# Side-chain changes in a minibinder against a Methylobacterium type III secretion protein

The binder covers a surface of this Methylobacterium type III secretion protein made of a helix, a neighbouring sheet and the loops at its edge. Leucines and aromatic residues fill the middle of the patch, and charged side chains line its border. The binder, 63 residues long, lays two helices and their connecting loop across it. All the complexes described here are computer models, and every outcome is a prediction drawn from them, not a measurement.

Target sequence: MPARTSGAGVAYSDGSTIGEALRALLGPEAGLDADGRVRLDFRGDVTLVLECPAGAEVAFLHAAVLRSDAAEHLRSALSWNLFGLPLPGAWLAFDAPERTILLCRTVPRRCDGGQLDTILAEHLGAVATLRERFAAASGEPEAAQPFASESYTFRL

Starting binder: MKKKEEYEEENEQFKKNLEKFKEFFEKEVKKLKPDIEKNPSVRRWFKRTKDFIDAAEEIEKEE

Structure prediction before any mutation:
Amino acid sequence: MPARTSGAGVAYSDGSTIGEALRALLGPEAGLDADGRVRLDFRGDVTLVLECPAGAEVAFLHAAVLRSDAAEHLRSALSWNLFGLPLPGAWLAFDAPERTILLCRTVPRRCDGGQLDTILAEHLGAVATLRERFAAASGEPEAAQPFASESYTFRL
Amino acid sequence: MKKKEEYEEENEQFKKNLEKFKEFFEKEVKKLKPDIEKNPSVRRWFKRTKDFIDAAEEIEKEE
């Protein structure tokens, strides 16, 4: 246990370290909920979910890529899981209740705001790339969910 | 229309890919087995990946 749990120079629990990084990036309202989770909404209709399980050495980050259980999409996802994800250490998974393909990765339990910012940016970029790949594989453009460069600072 | 040989090749590649991914997942499960039993978030990770494999297996059966 850290010697101090409040005040200057200390954030010592594993969740508290990511919590401090979140507050540094997103302001004092940002943080993990009672279950160790936070949802971060970004431009382009992307939501990242960060989960910090008590006692584990890693946290988990996930995002919806495509709401689909179509065979063609699952075949593509399987192939990319083996040979071509745009982000090392990430993988595609499936939320069966929501019928949604997710991009998942692990996050170091201890990271500062700059490291977290990089991790989130990498995940956002990977989601965008995968959404473009799914659109190209189906022969339809991604016109319905543009990733236009906009000067948004989203409240997260 | 695709020829019969092209469909058969795609099915065989899909089966190979599924086998390889299941091997990857089994290795990851072994590394995380104690945490799967103890941690809801680790269990959710396991379920999401297991659900992906189950969905892919349903596709294989339909072919």

Each mutant carries one change and is compared with the parent sequence, meaning the best design up to that point.

## 1. K20Y

K20Y is predicted to be tolerated, with no real gain. Lys20, in the binder's first helix, rests against target Leu82, and tyrosine does the same. Elsewhere, binder Asp35 gains a hydrogen bond to the backbone of target Glu57, while binder Asn39 leaves target Pro53 and binder Arg48 loses its salt bridge to target Glu51. These shifts may offset one another. Lysine stays.

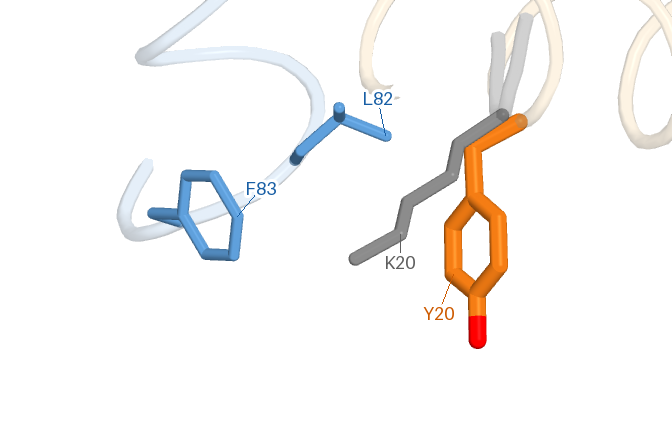
K20Y beside target Leu82 and Phe83, with the old side chain gray, the new one orange and target residues blue. The close-ups each come from a single predicted structure, whose polar contacts are dashed; only those that persist from model to model count as bonds in the text.

## 2. N11Q

With N11Q the modelled interface is essentially unchanged. Asn11, early in the first helix, only grazes target Arg75, and the extra methylene of glutamine makes the contact no firmer. Asparagine is kept.

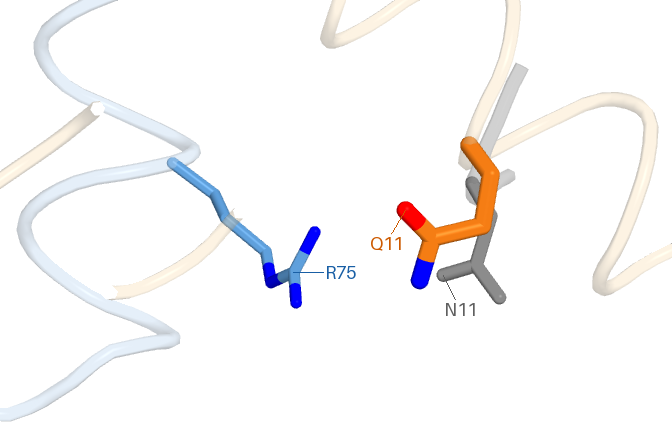
N11Q near target Arg75.

## 3. L18F

L18F is predicted to be severely damaging. Binder Leu18 sits in the first helix against target Leu78, and with phenylalanine there the binder has no reliable placement. Both side chains are hydrophobic, so shape is the likely problem: a broad, rigid ring may not fit where the leucine does.

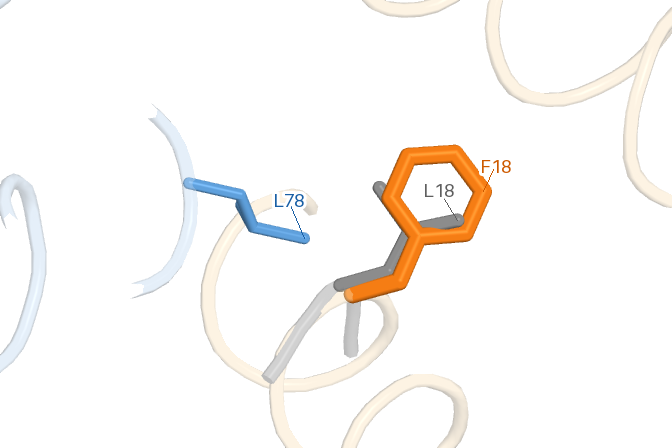
L18F laid onto the earlier design's pose, next to target Leu78.

## 4. W45I

The modelled interface improves with W45I. Trp45, in the binder's second helix, lies against target Phe60 and Trp91, and isoleucine reaches both with much less bulk. The contacts alone do not explain the gain, though a compact aliphatic group may settle more easily against these rings. This mutant becomes the parent sequence.

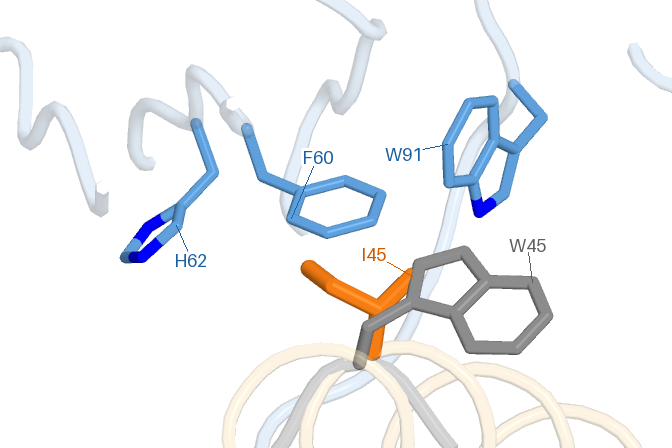
W45I among target Phe60, His62 and Trp91.

## 5. K20R

K20R leaves the prediction about where it was. Arginine keeps the positive charge and, like lysine and tyrosine, leans on target Leu82. Some nonpolar surface, whether a stem or a ring, seems to be enough here. The change is not adopted.

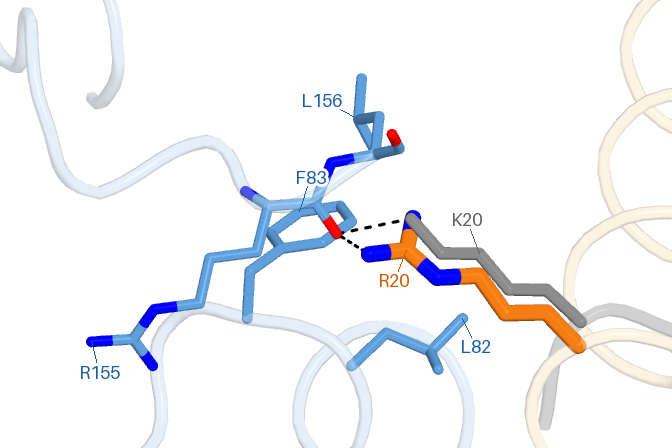
K20R with target Leu82, Phe83, Arg155 and Leu156.

## 6. I59M

On making I59M, the modelled interface deteriorates sharply. Ile59, near the end of the binder's second helix, nestles against target Ala71 and Leu74. Methionine is also nonpolar, yet the mutant finds no convincing binding arrangement. A long, flexible chain probably fills this spot less well than a short, branched one.

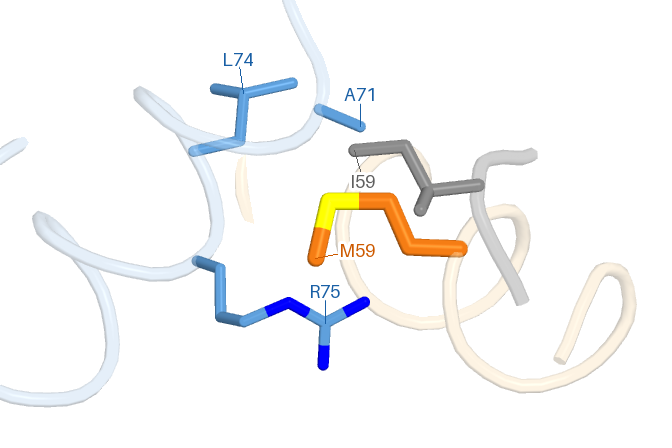
I59M beside target Ala71, Leu74 and Arg75.

## 7. F21I

The prediction for F21I is one of heavy damage. From the first helix, binder Phe21 spreads across target Leu78, Asn81 and Leu82. With isoleucine the complex cannot be modelled with confidence, which suggests that covering this stretch of the target helix takes the reach and flat face of the ring.

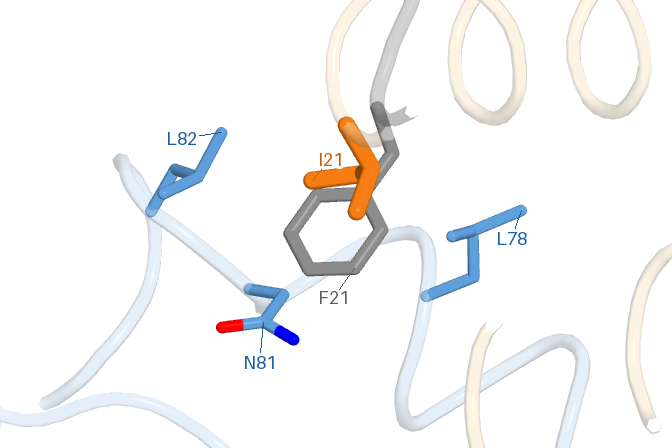
F21I facing target Leu78, Asn81 and Leu82.

## 8. N39H

N39H is predicted to be strongly advantageous. In the parent sequence, Asn39 of the binder's loop only brushes target Pro53, Ala54 and Ala56. Histidine packs properly against Pro53, Gly55 and Ala56, probably because a flat ring suits a loop whose small residues leave the backbone exposed.

Binder Asp35 also comes to rest on target Glu57. Binder Ser41 loses touch with Pro53, and binder Arg48 gives up a hydrogen bond to target His62, but the balance is clearly favorable. The parent sequence now carries W45I+N39H.

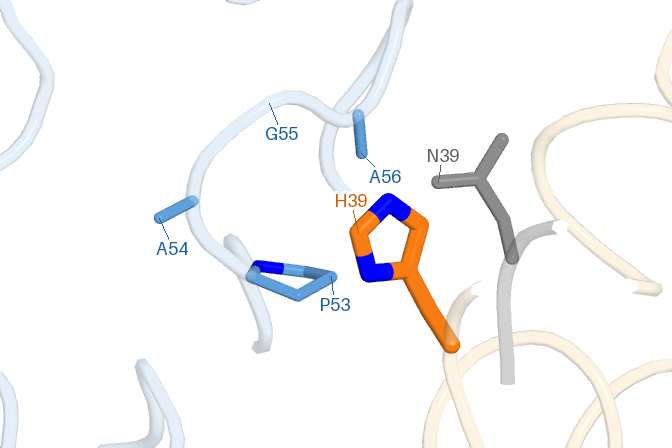
N39H against the target loop of Pro53, Ala54, Gly55 and Ala56.

## 9. S41R

S41R makes the modelled interface deteriorate badly. Ser41, at the start of the binder's second helix, sits against target Glu51. Arginine forms salt bridges with that glutamate and with the target's own Asp35, but it also brings its charge close to target Arg37, which binder Arg44 already approaches in the starting model. Repulsion and the cost of confining a long side chain may outweigh the new ion pairs. Serine remains.

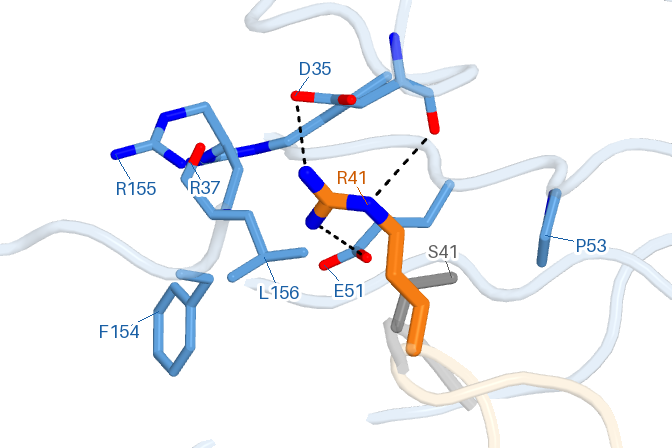
S41R with target residues including Asp35, Arg37, Glu51 and Pro53.

## 10. F52T

F52T is predicted to be highly damaging. Phe52, in the binder's second helix, sits between the target's helix and sheet, touching Leu74, Ala77 and Leu78 on one side and Ala93 and Phe94 on the other. The threonine mutant has no dependable docked position. A small, partly polar side chain presumably leaves this hydrophobic pocket unfilled.

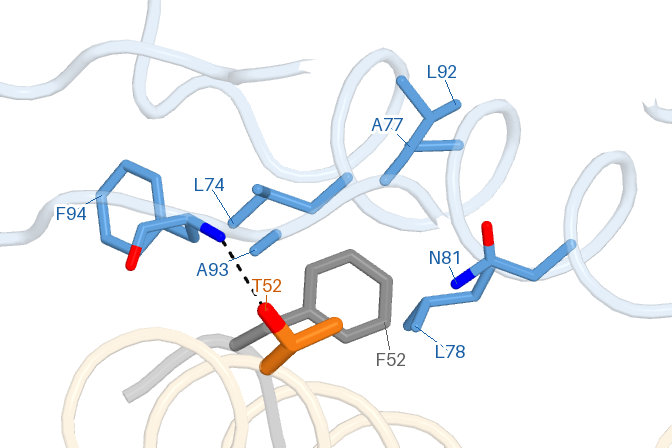
F52T amid target residues including Leu74, Ala77, Leu78, Ala93 and Phe94.

## 11. N17D

N17D is tolerated in the prediction, but offers no advantage. Asn17, in the first helix, lies against target Leu78 and Leu82, and the similarly shaped aspartate keeps those contacts. Its charge can probably stay exposed to water. Asparagine is retained.

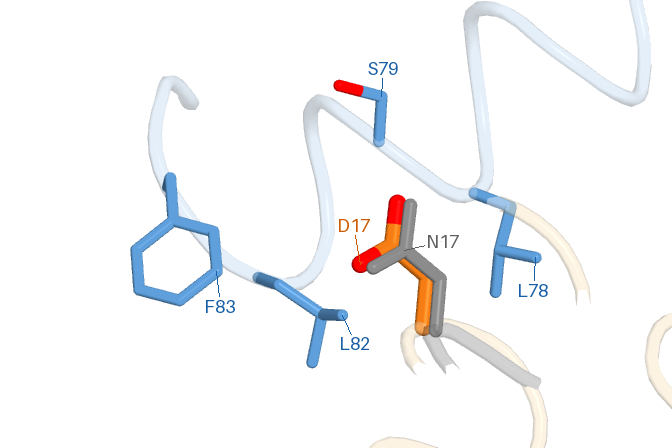
N17D near target Leu78, Ser79, Leu82 and Phe83.

## 12. V42E

A large deterioration of the modelled interface follows V42E. Val42, early in the binder's second helix, presses on target Phe60, and with glutamate no trustworthy complex emerges. Here the negative charge would probably be shielded from water against an aromatic ring, with no partner to compensate.

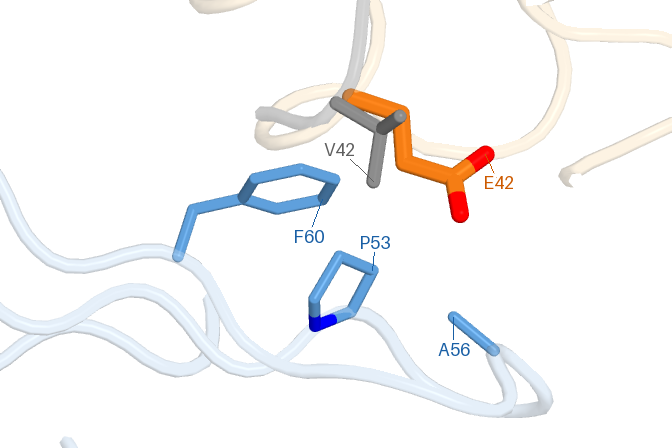
V42E with target Pro53, Ala56 and Phe60.

## 13. F46S

F46S, too, is predicted to be very damaging. Binder Phe46 meets target Phe60 from the second helix, whereas serine makes no consistent contact with the target.

The binder's first helix shifts as well. Its Phe21 trades target Leu78 for Trp91, Leu18 picks up Leu78, and Phe24 takes over target Leu82 from Asn17 and Lys20. That rearrangement suggests the Phe46 ring helps hold the two helices in register, besides covering Phe60.

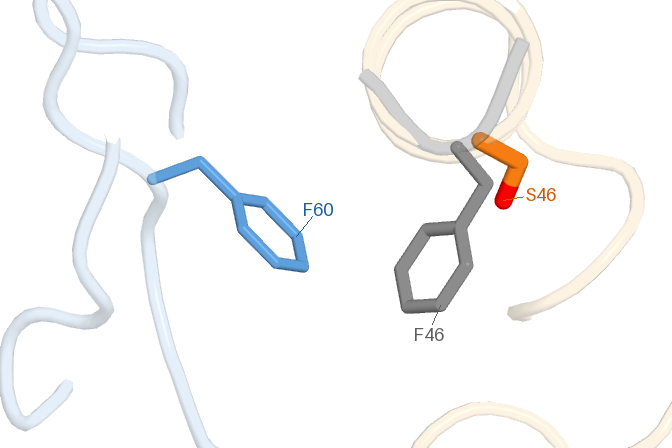
F46S opposite target Phe60.

## 14. H39F

The modelled interface holds steady with H39F. In the binder's loop, phenylalanine covers target Pro53, Gly55 and Ala56 as histidine does, and adds Ala54 to no clear benefit. Since the two perform alike, the earlier gain over asparagine probably comes from having a ring, and not from histidine's polar nitrogens. His39 stays in the parent sequence.

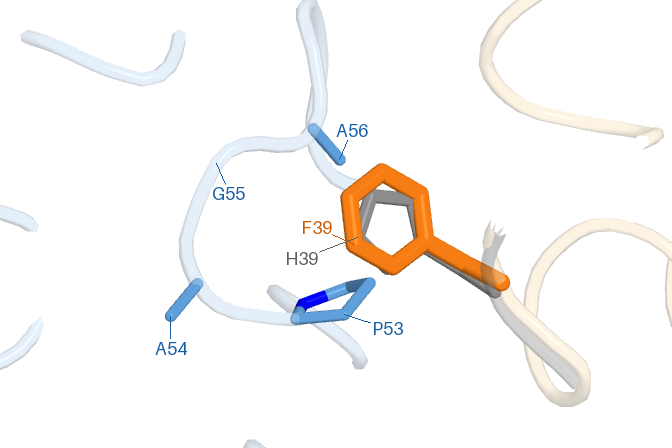
H39F over target Pro53, Ala54, Gly55 and Ala56.

## 15. I59R

I59R is predicted to do serious damage. Arginine keeps the contacts of binder Ile59 with target Ala71 and Leu74, and adds a salt bridge to target Asp69 and a hydrogen bond to its backbone. Binder Leu18 also gains contact with target Leu78. The new charge lies near target Arg99, which may contribute to the loss. But uncharged methionine also fares badly here, so the simpler inference is that this site needs isoleucine's compact, branched shape.

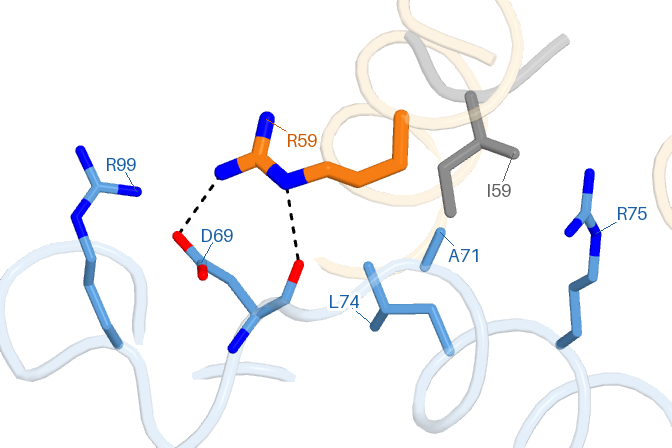
I59R with target Asp69, Ala71, Leu74, Arg75 and Arg99.

## 16. L32F

L32F is predicted to be advantageous. Leu32, late in the binder's first helix, touches target Val58. Phenylalanine keeps that contact and extends to target Phe60, while at the far end of the interface binder Ile59 gains target Arg75. The ring appears to cover hydrophobic surface that leucine cannot reach, and the change is carried forward.

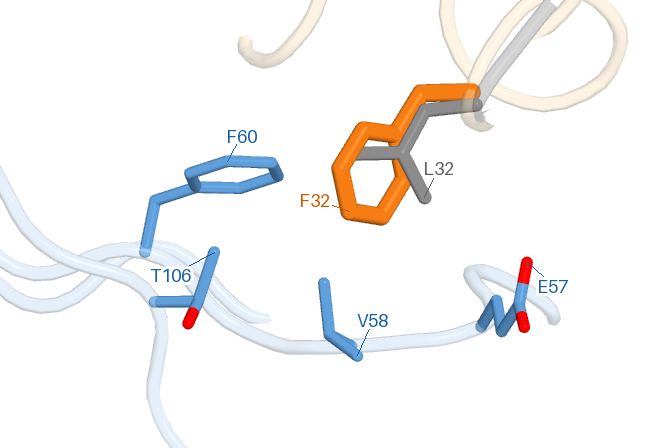
L32F near target Glu57, Val58, Phe60 and Thr106.

## The resulting design

The best design is W45I+N39H+L32F. Its interface is modelled with confidence and is predicted to be far better than that of the starting binder.

Final binder: MKKKEEYEEENEQFKKNLEKFKEFFEKEVKKFKPDIEKHPSVRRIFKRTKDFIDAAEEIEKEE

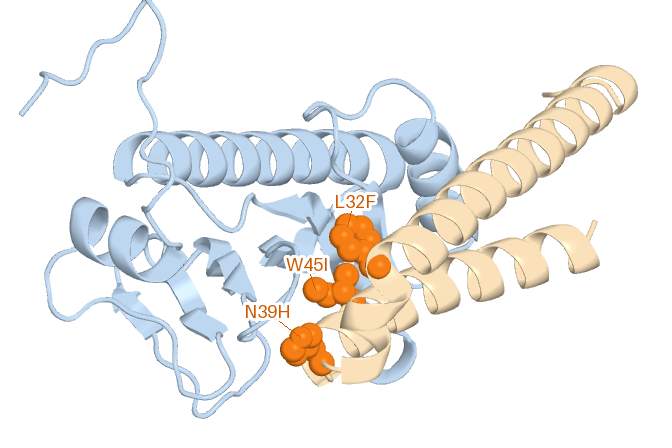
The whole final complex, with the target pale blue, the binder pale orange and the side chains that differ from the start as orange spheres.

## What this target wants from a binder

The predictions favor closely fitted hydrophobic side chains on two adjoining patches. Along the target helix from Ala71 to Leu82, they favor binder Leu18, aromatic rings at 21 and 52, and a branched Ile59. Around target Phe60, they favor Phe32, a small nonpolar Val42, Ile45 in preference to tryptophan, and Phe46. The adjacent target loop, Pro53 to Ala56, is best met by a ring at binder position 39, either histidine or phenylalanine.

Polar contacts accompany this packing in the final model, though no mutant tests them directly. Binder Arg44, Arg48 and Glu63 pair with target Glu51, Asp95 and Arg75, respectively, and binder Thr49 hydrogen-bonds to target Trp91. Binder positions 11, 17 and 20 accept the substitutions tried without predicted benefit.

The models argue against shrinking the rings at 21, 46 and 52, putting a ring at 18, lengthening the side chain at 59, or placing a charge against target Phe60. They also disfavor arginines at 41 and 59, which form salt bridges but sit close to the target's own arginines. On this surface, the predictions favor fit over extra ion pairs.